# Fitting a minibinder to a TetR family regulator

The starting design is a 79-residue minibinder that rests mainly through its first two helices on the target, a TetR family transcriptional regulator C-terminal domain-containing protein from Streptomyces.

Target sequence: MARDAGMDTPESCAHHLAFLCTDLTDPQLYERALAVHRARRRAIEALLTEAADAGELRAGTDAAALAGTVQAITAGAGLCWAVERRGGLAERLRRELDAVLREYGFTDADGTRPDFAAHWAKSPEEEHGPLGDPL

Starting design: MKIKLDSEDAKEYFKELSKYSTLMLARILKILKEENGEITKEDIKFLFRSAFGIEIENLTEEEFQKIKEFFEKKIEELN

Modelled complex:
């Protein structure tokens, strides 16, 4: 997930990790954490399937397995960034994801890798927050 | 390690969310809706806790419906 807007902070990432650790140790919270984890993996797989349908991935790519790899890289990059507190998370994610996705043929026409992360960033229109406040 | 939001703090926080996070949350919520039949208040609260380390307290039914409708619109835009 490349994020040029730069919303996440190391503190936010650290709070996420702290909640995850708590959720994994409580059986009731664990079931919800697992459901979200699986949904996130399937969401990543959907993005990879869209890329494969557009001819942006190497033929025969296992989108489900790649989604698991992408999810692991994203989680690990966030953890390392929260510990190191250097540079931007979005740039770190872009570099890590570019290296992996390039091995599966995922590039845009000019050799950069904005398309996978940009699919999350693109919106057809200007957005207000979920509560409708103007920006 | 909890960050608690009232309704005014929640509005300010949602203004700061990047478009990246919004669309990814929408994709996740789409999958949860397909599995559960609906987007619940607990789904919203847990997803923000799990994804952003934010615990939303005192989420009113009105606020939940606004958030639900927002994400349902985003889900429709995914196809």
């Amino acid at each position: 997930m490349a994020r040029d807007a730069g919303m996440d902070t190391p503190e936010s990432c650290a709070h996420h990790l702290a909640f995850l650790c708590t959720d994994l140790t409580d059986p009731q919270l664990y079931e919800r954490a697992l459901a979200v984890h699986r949904a996130r993996r399937r969401a990543i797989e959907a993005l990879l399937t869209e890329a494969a349908d557009a001819g942006e991935l190497r033929a025969g790519t296992d989108a489900a397995a790649l989604a698991g790899t992408v999810q692991a890289i994203t989680a690990g990059a966030g953890l390392c960034w929260a510990v190191e507190r250097r540079g931007g998370l979005a740039e770190r994610l872009r570099r890590e994801l570019d290296a992996v996705l390039r091995e599966y043929g995922f590039t845009d026409a000019d050799g950069t890798r904005p398309d996978f992360a940009a699919h999350w960033a693109k919106s057809p229109e200007e957005e207000h927050g979920p509560l409708g406040d103007p920006l | 390690m909890k960050i608690k939001l009232d309704s005014e703090d929640a509005k300010e926080y949602f203004k700061e969310l990047s478009k990246y996070s919004t669309l990814m949350l929408a994709r996740i919520l789409k999958i949860l809706k397909e599995e559960n039949g609906e987007i619940t208040k607990e789904d919203i609260k847990f997803l923000f806790r799990s994804a952003f380390g934010i615990e939303i307290e005192n989420l009113t039914e009105e606020e939940f419906q606004k958030i639900k409708e927002f994400f349902e619109k985003k889900i429709e835009e995914l196809n």

On binder helix 1, Ile28, Ile31 and Leu32 surround target Ala39, while binder Met24 and Arg27 lie against target Trp120 and Leu47, respectively. From helix 2, binder Phe46 covers target Ala33 and Val36, and binder Arg49 forms a salt bridge with target Asp23. All structures and binding outcomes here are computed, not measured.

Each step mutates the binder, starting from the best design so far.

## The two contact helices

Problem: What does E8K+T22S+A51E+F52L, spanning helices 1 and 2, do?

Solution: Predicted affinity rises, and all four mutations are kept. Binder Ala51 only grazed the target, whereas Glu51 lies against target Val36 and forms a salt bridge with Arg40. Binder Leu52 meets target Met7, binder Ser22 brushes target Ser123, and position 8 still has no lasting contact. The new charge pair plausibly helps, but the binder also shifts, and no mutation can be credited alone.

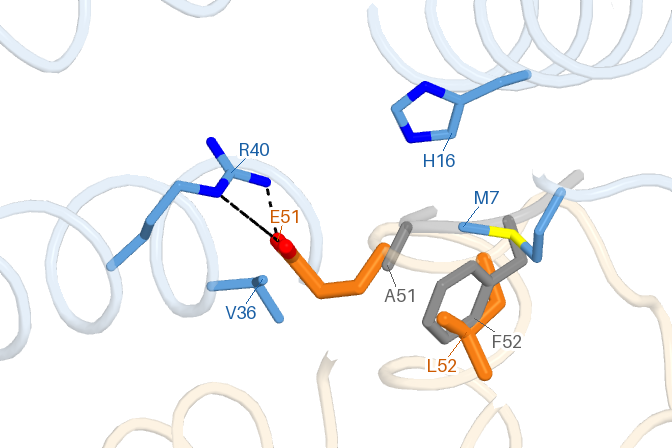
A51E+F52L near target Met7, His16, Val36 and Arg40, with old side chains gray, new ones orange and target residues blue. Each close-up shows one of several predicted models, with close polar atoms joined by dashes; only those that persist from model to model count as bonds in the text.

Problem: How does L23I+E51D, on the same helices, fare?

Solution: The pair is predicted to be damaging and is dropped. Binder position 23 still touches target Lys122. Binder Asp51 keeps the bridge to target Arg40 but loses Val36, suggesting that glutamate's extra length is useful, though either mutation could be responsible.

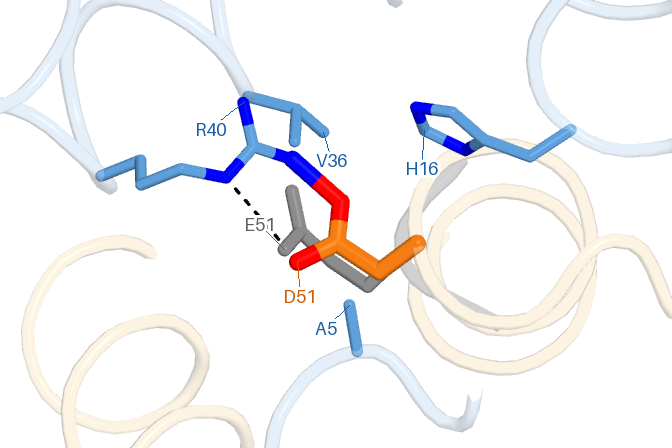
E51D beside target His16, Val36 and Arg40.

Problem: What follows from M24R in helix 1?

Solution: It is predicted to be advantageous and is carried forward. Both side chains rest on target Trp120. The visible difference is at binder Arg27, which gives up its salt bridge to target Glu50 and also settles against Trp120, so the benefit may be indirect.

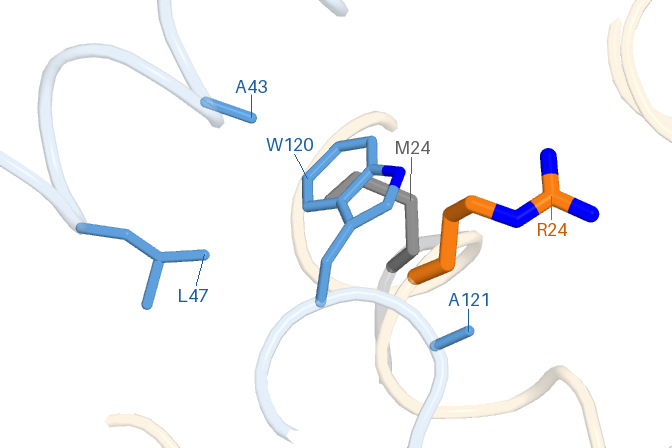
M24R with target Ala43, Leu47, Trp120 and Ala121.

Problem: What does S21I, a helical turn earlier, do?

Solution: Predicted affinity falls sharply, so serine stays. Binder Ser21 grazed target Ala121, while isoleucine finds no stable partner. The binder shifts, separating its Ile28 from target Ala39 and its Ser50 from target Val36. Isoleucine branches close to the backbone and may fit awkwardly here.

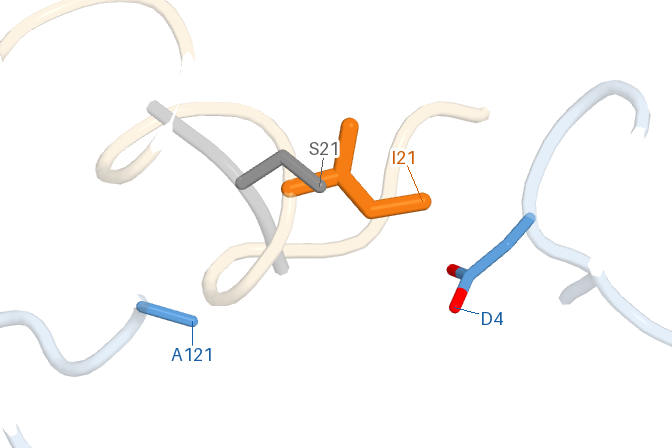
S21I near target Asp4 and Ala121.

## Helix 2 along the target

Problem: Does L47I change the prediction?

Solution: It is predicted to be damaging and is discarded. Binder Ile47 engages target Val36 more fully than leucine did, but binder Ser50 loses that same valine and binder Ile28 loses target Ala39. The local gain appears to cost packing elsewhere.

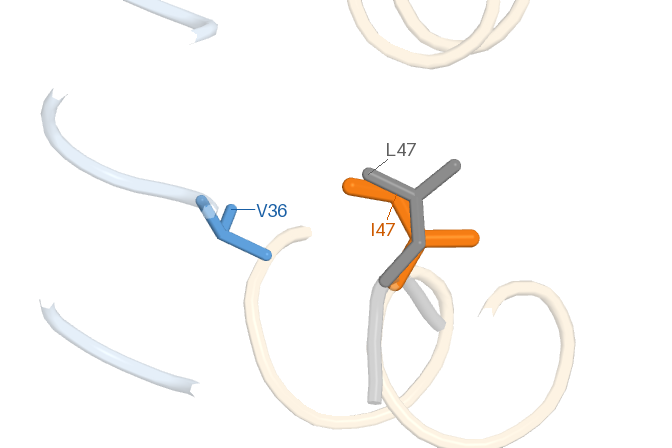
L47I beside target Val36.

Problem: What happens when E42Q removes a charge?

Solution: Predicted affinity holds about steady, and the mutation is not adopted. Binder Glu42 lies against target Arg32 with a backbone hydrogen bond, whereas glutamine only skims it. That contact seems to contribute little.

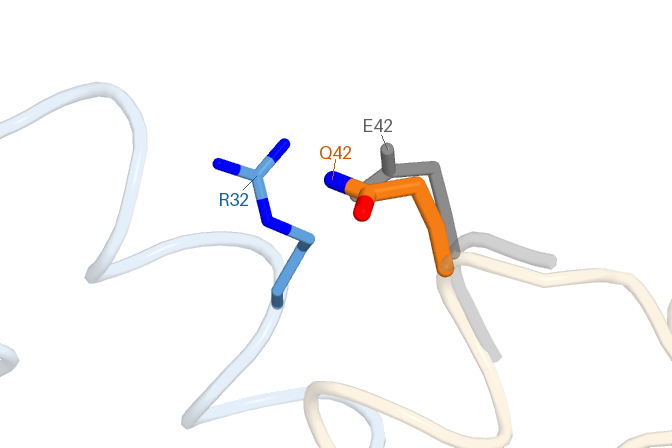
E42Q beside target Arg32.

Problem: How does L52I compare with the best design so far?

Solution: It is predicted to be tolerated, without gain, so leucine remains. By now binder Leu52 has no persistent contact, and isoleucine merely brushes target Met7, Ser12 and His16, consistent with a peripheral position.

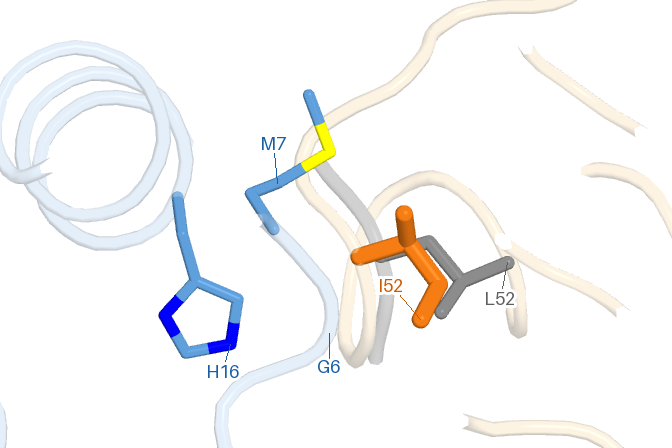
L52I near target Gly6, Met7 and His16.

## The binder's arginines and their neighbours

Problem: What does the charge reversal R27E in helix 1 do?

Solution: Predicted affinity falls steeply, and the mutation is rejected. Binder Arg27 lay against target Leu47 and Trp120, but the variant cannot be placed reliably on the target. Shorter, negative glutamate probably cannot reproduce arginine's fit beside an aromatic ring.

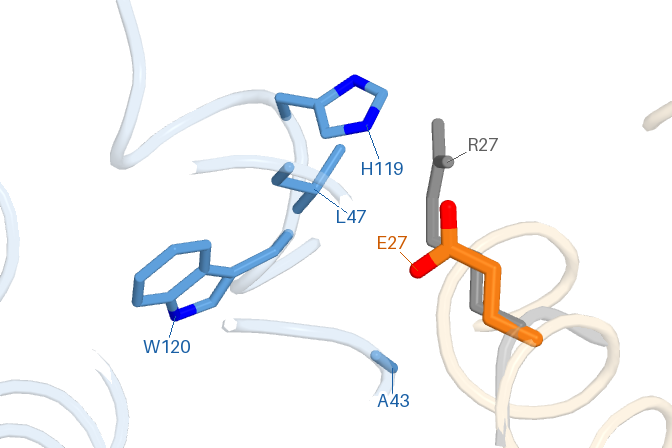
R27E with target Leu47, His119 and Trp120.

Problem: How does E42S+F46Q+R49I+S50V in helix 2 fare?

Solution: The set is predicted to be severely damaging and is dropped. No dependable bound arrangement emerges. Previously, binder Glu42 met target Arg32, binder Phe46 covered target Asp23, Arg32 and Ala33, binder Arg49 paired with target Asp23, and binder Ser50 hydrogen-bonded to target Arg40. Packing and polar partners change together, so the blame cannot be divided.

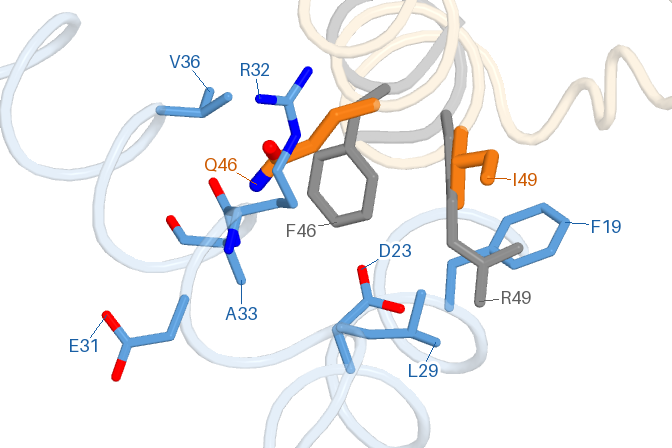
F46Q+R49I laid onto the earlier design's pose, near target Phe19, Asp23, Arg32 and Ala33.

## Along helix 1

Problem: What is the effect of S18I?

Solution: Predicted affinity rises, making this the best design so far. Binder Ser18 only grazed target Ser123, while isoleucine rests on target Pro134 in the C-terminal loop. A nonpolar side chain likely suits the proline ring better. Binder Leu23 also gains contact with target Ala121.

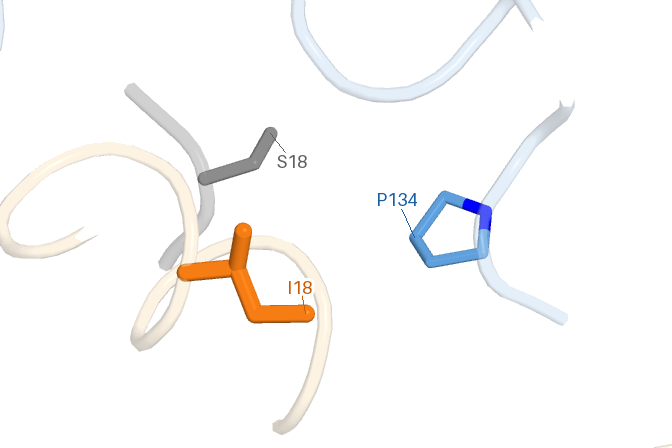
S18I beside target Pro134.

Problem: What comes of shortening a side chain with I31V?

Solution: The mutation is predicted to be tolerated, though it is not kept. Valine covers target Ala39, Arg42 and Ala43 just as isoleucine does, which may explain the unchanged result.

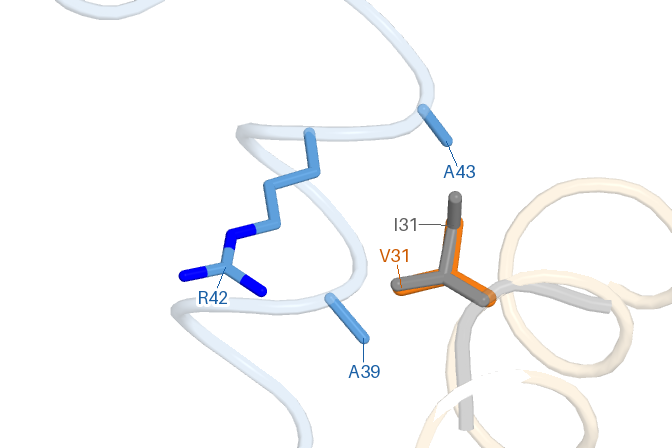
I31V against target Ala39, Arg42 and Ala43.

Problem: What does L23K+E51A do?

Solution: Predicted affinity falls heavily, and neither mutation is retained. Binder Leu23 lay against target Ala121 and Lys122, whereas lysine scarcely reaches target His119. On helix 2, binder Ala51 cannot form the salt bridge to target Arg40. Hydrogen bonds from the binder's Arg24 and Arg27 to the target backbone also vanish. Either mutation or both may be at fault.

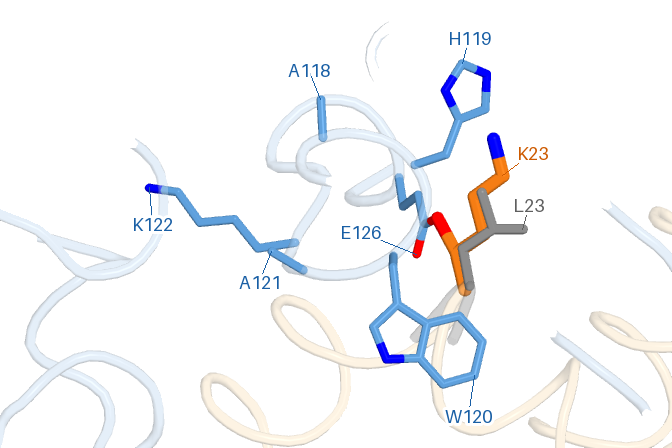
L23K near target His119, Trp120, Ala121 and Lys122.

Problem: How does the nonpolar replacement R27I fare?

Solution: It is predicted to be strongly damaging, so arginine stays. Binder Arg27 touched target Leu47 and Trp120 while hydrogen-bonding to the backbone of target His119, and the variant has no trustworthy placement. With R27E, this suggests a need for arginine's combination of reach and a positive, hydrogen-bonding tip.

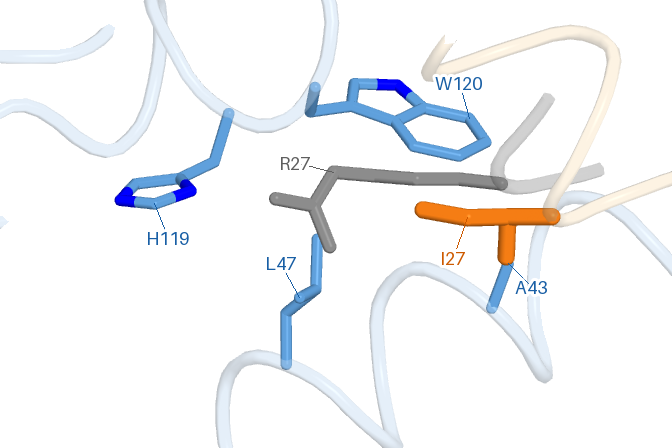
R27I with target Leu47, His119 and Trp120.

Problem: What happens when R24M restores the starting residue?

Solution: Predicted affinity falls, and binder Arg24 is retained. Methionine preserves the packing and backbone hydrogen bond with target Trp120. However, binder Arg27 leaves target His119 and Trp120 for Glu50. This mirrors the M24R step and supports an indirect role for position 24.

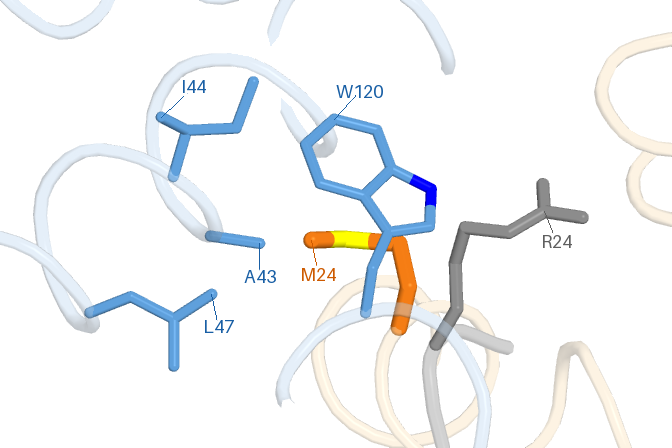
R24M with target Ala43, Ile44, Leu47 and Trp120.

## The target's helical face and flanking loops

Problem: What does S50N in helix 2 do?

Solution: Predicted affinity is essentially unchanged, and serine stays. Asparagine keeps the backbone hydrogen bond to target His16 and the contact with Val36, adding a hydrogen bond to target Asp23 and contact with Ala33. The cost of taking polar groups out of water may offset these additions.

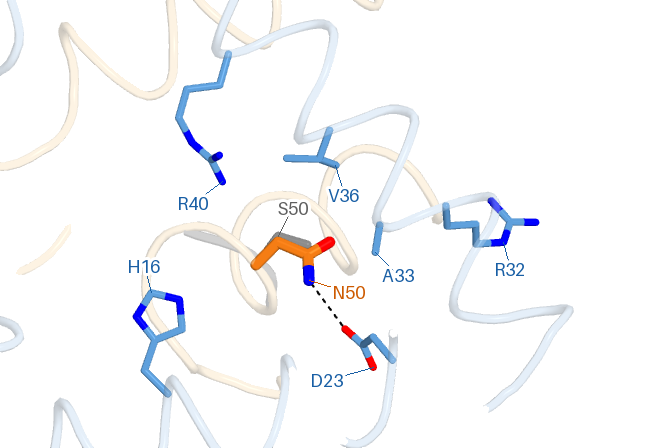
S50N among target His16, Asp23, Ala33 and Val36.

Problem: What follows when F14Y adds a hydroxyl in helix 1?

Solution: The mutation is predicted to be damaging and is set aside. Binder Phe14 rested on target Leu135, while tyrosine only brushes target Leu131. The hydroxyl may suit this nonpolar patch poorly. Binder Leu23 and Glu51 also lose some packing, although binder Lys15 and Phe46 gain some.

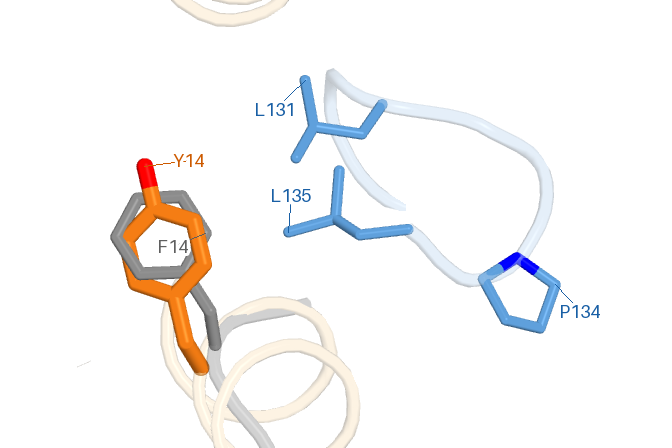
F14Y near target Leu131, Pro134 and Leu135.

Problem: How does S21W+F46M, across helices 1 and 2, fare?

Solution: The pair is predicted to be advantageous and is kept. Binder Ser21 had no lasting contact, and tryptophan just grazes target Ala5. Binder Met46 retains target Leu29, Arg32 and Ala33 while exchanging Asp23 for Val36, plausibly a better match for a flexible nonpolar chain. Neither mutation is tested alone, but the result suggests that bulk alone does not explain S21I.

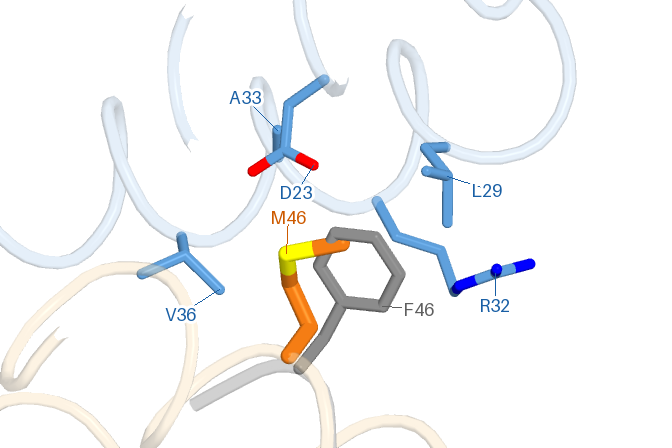
F46M among target Asp23, Leu29, Arg32, Ala33 and Val36.

## The whole interface

The best design overall carries E8K+S18I+S21W+T22S+M24R+F46M+A51E+F52L. Its predicted affinity is far above that of the start, and its interface is modelled with confidence.

Final sequence: MKIKLDSKDAKEYFKELIKYWSLRLARILKILKEENGEITKEDIKMLFRSELGIEIENLTEEEFQKIKEFFEKKIEELN

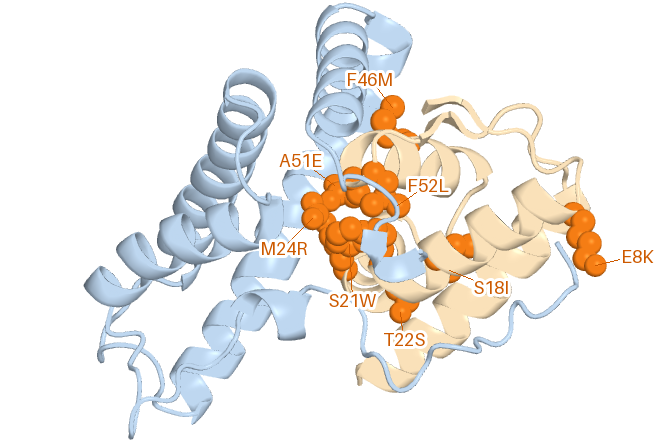
The final complex, with the target pale blue, the binder pale orange and side chains that differ from the start as orange spheres.

On binder helix 1, the predictions favor arginines at 24 and 27 beside target Trp120, with Phe14 and Ile18 facing the target's C-terminal loop. Nonpolar side chains at 28, 31 and 32 cover the patch around target Ala39, and either isoleucine or valine serves at 31.

On binder helix 2, they favor leucine at 47. Combined mutations also support glutamate at 51 for target Arg40, arginine at 49 for target Asp23, and a nonpolar residue such as methionine at 46, along with leucine at 23 on helix 1. Binder positions 42, 50 and 52 accept conservative changes.

The predictions argue most strongly against replacing binder Arg27, placing isoleucine at 21, combining L23K+E51A, or rewriting the contact face of helix 2 all at once. They also disfavor tyrosine at 14, methionine at 24 and isoleucine at 47.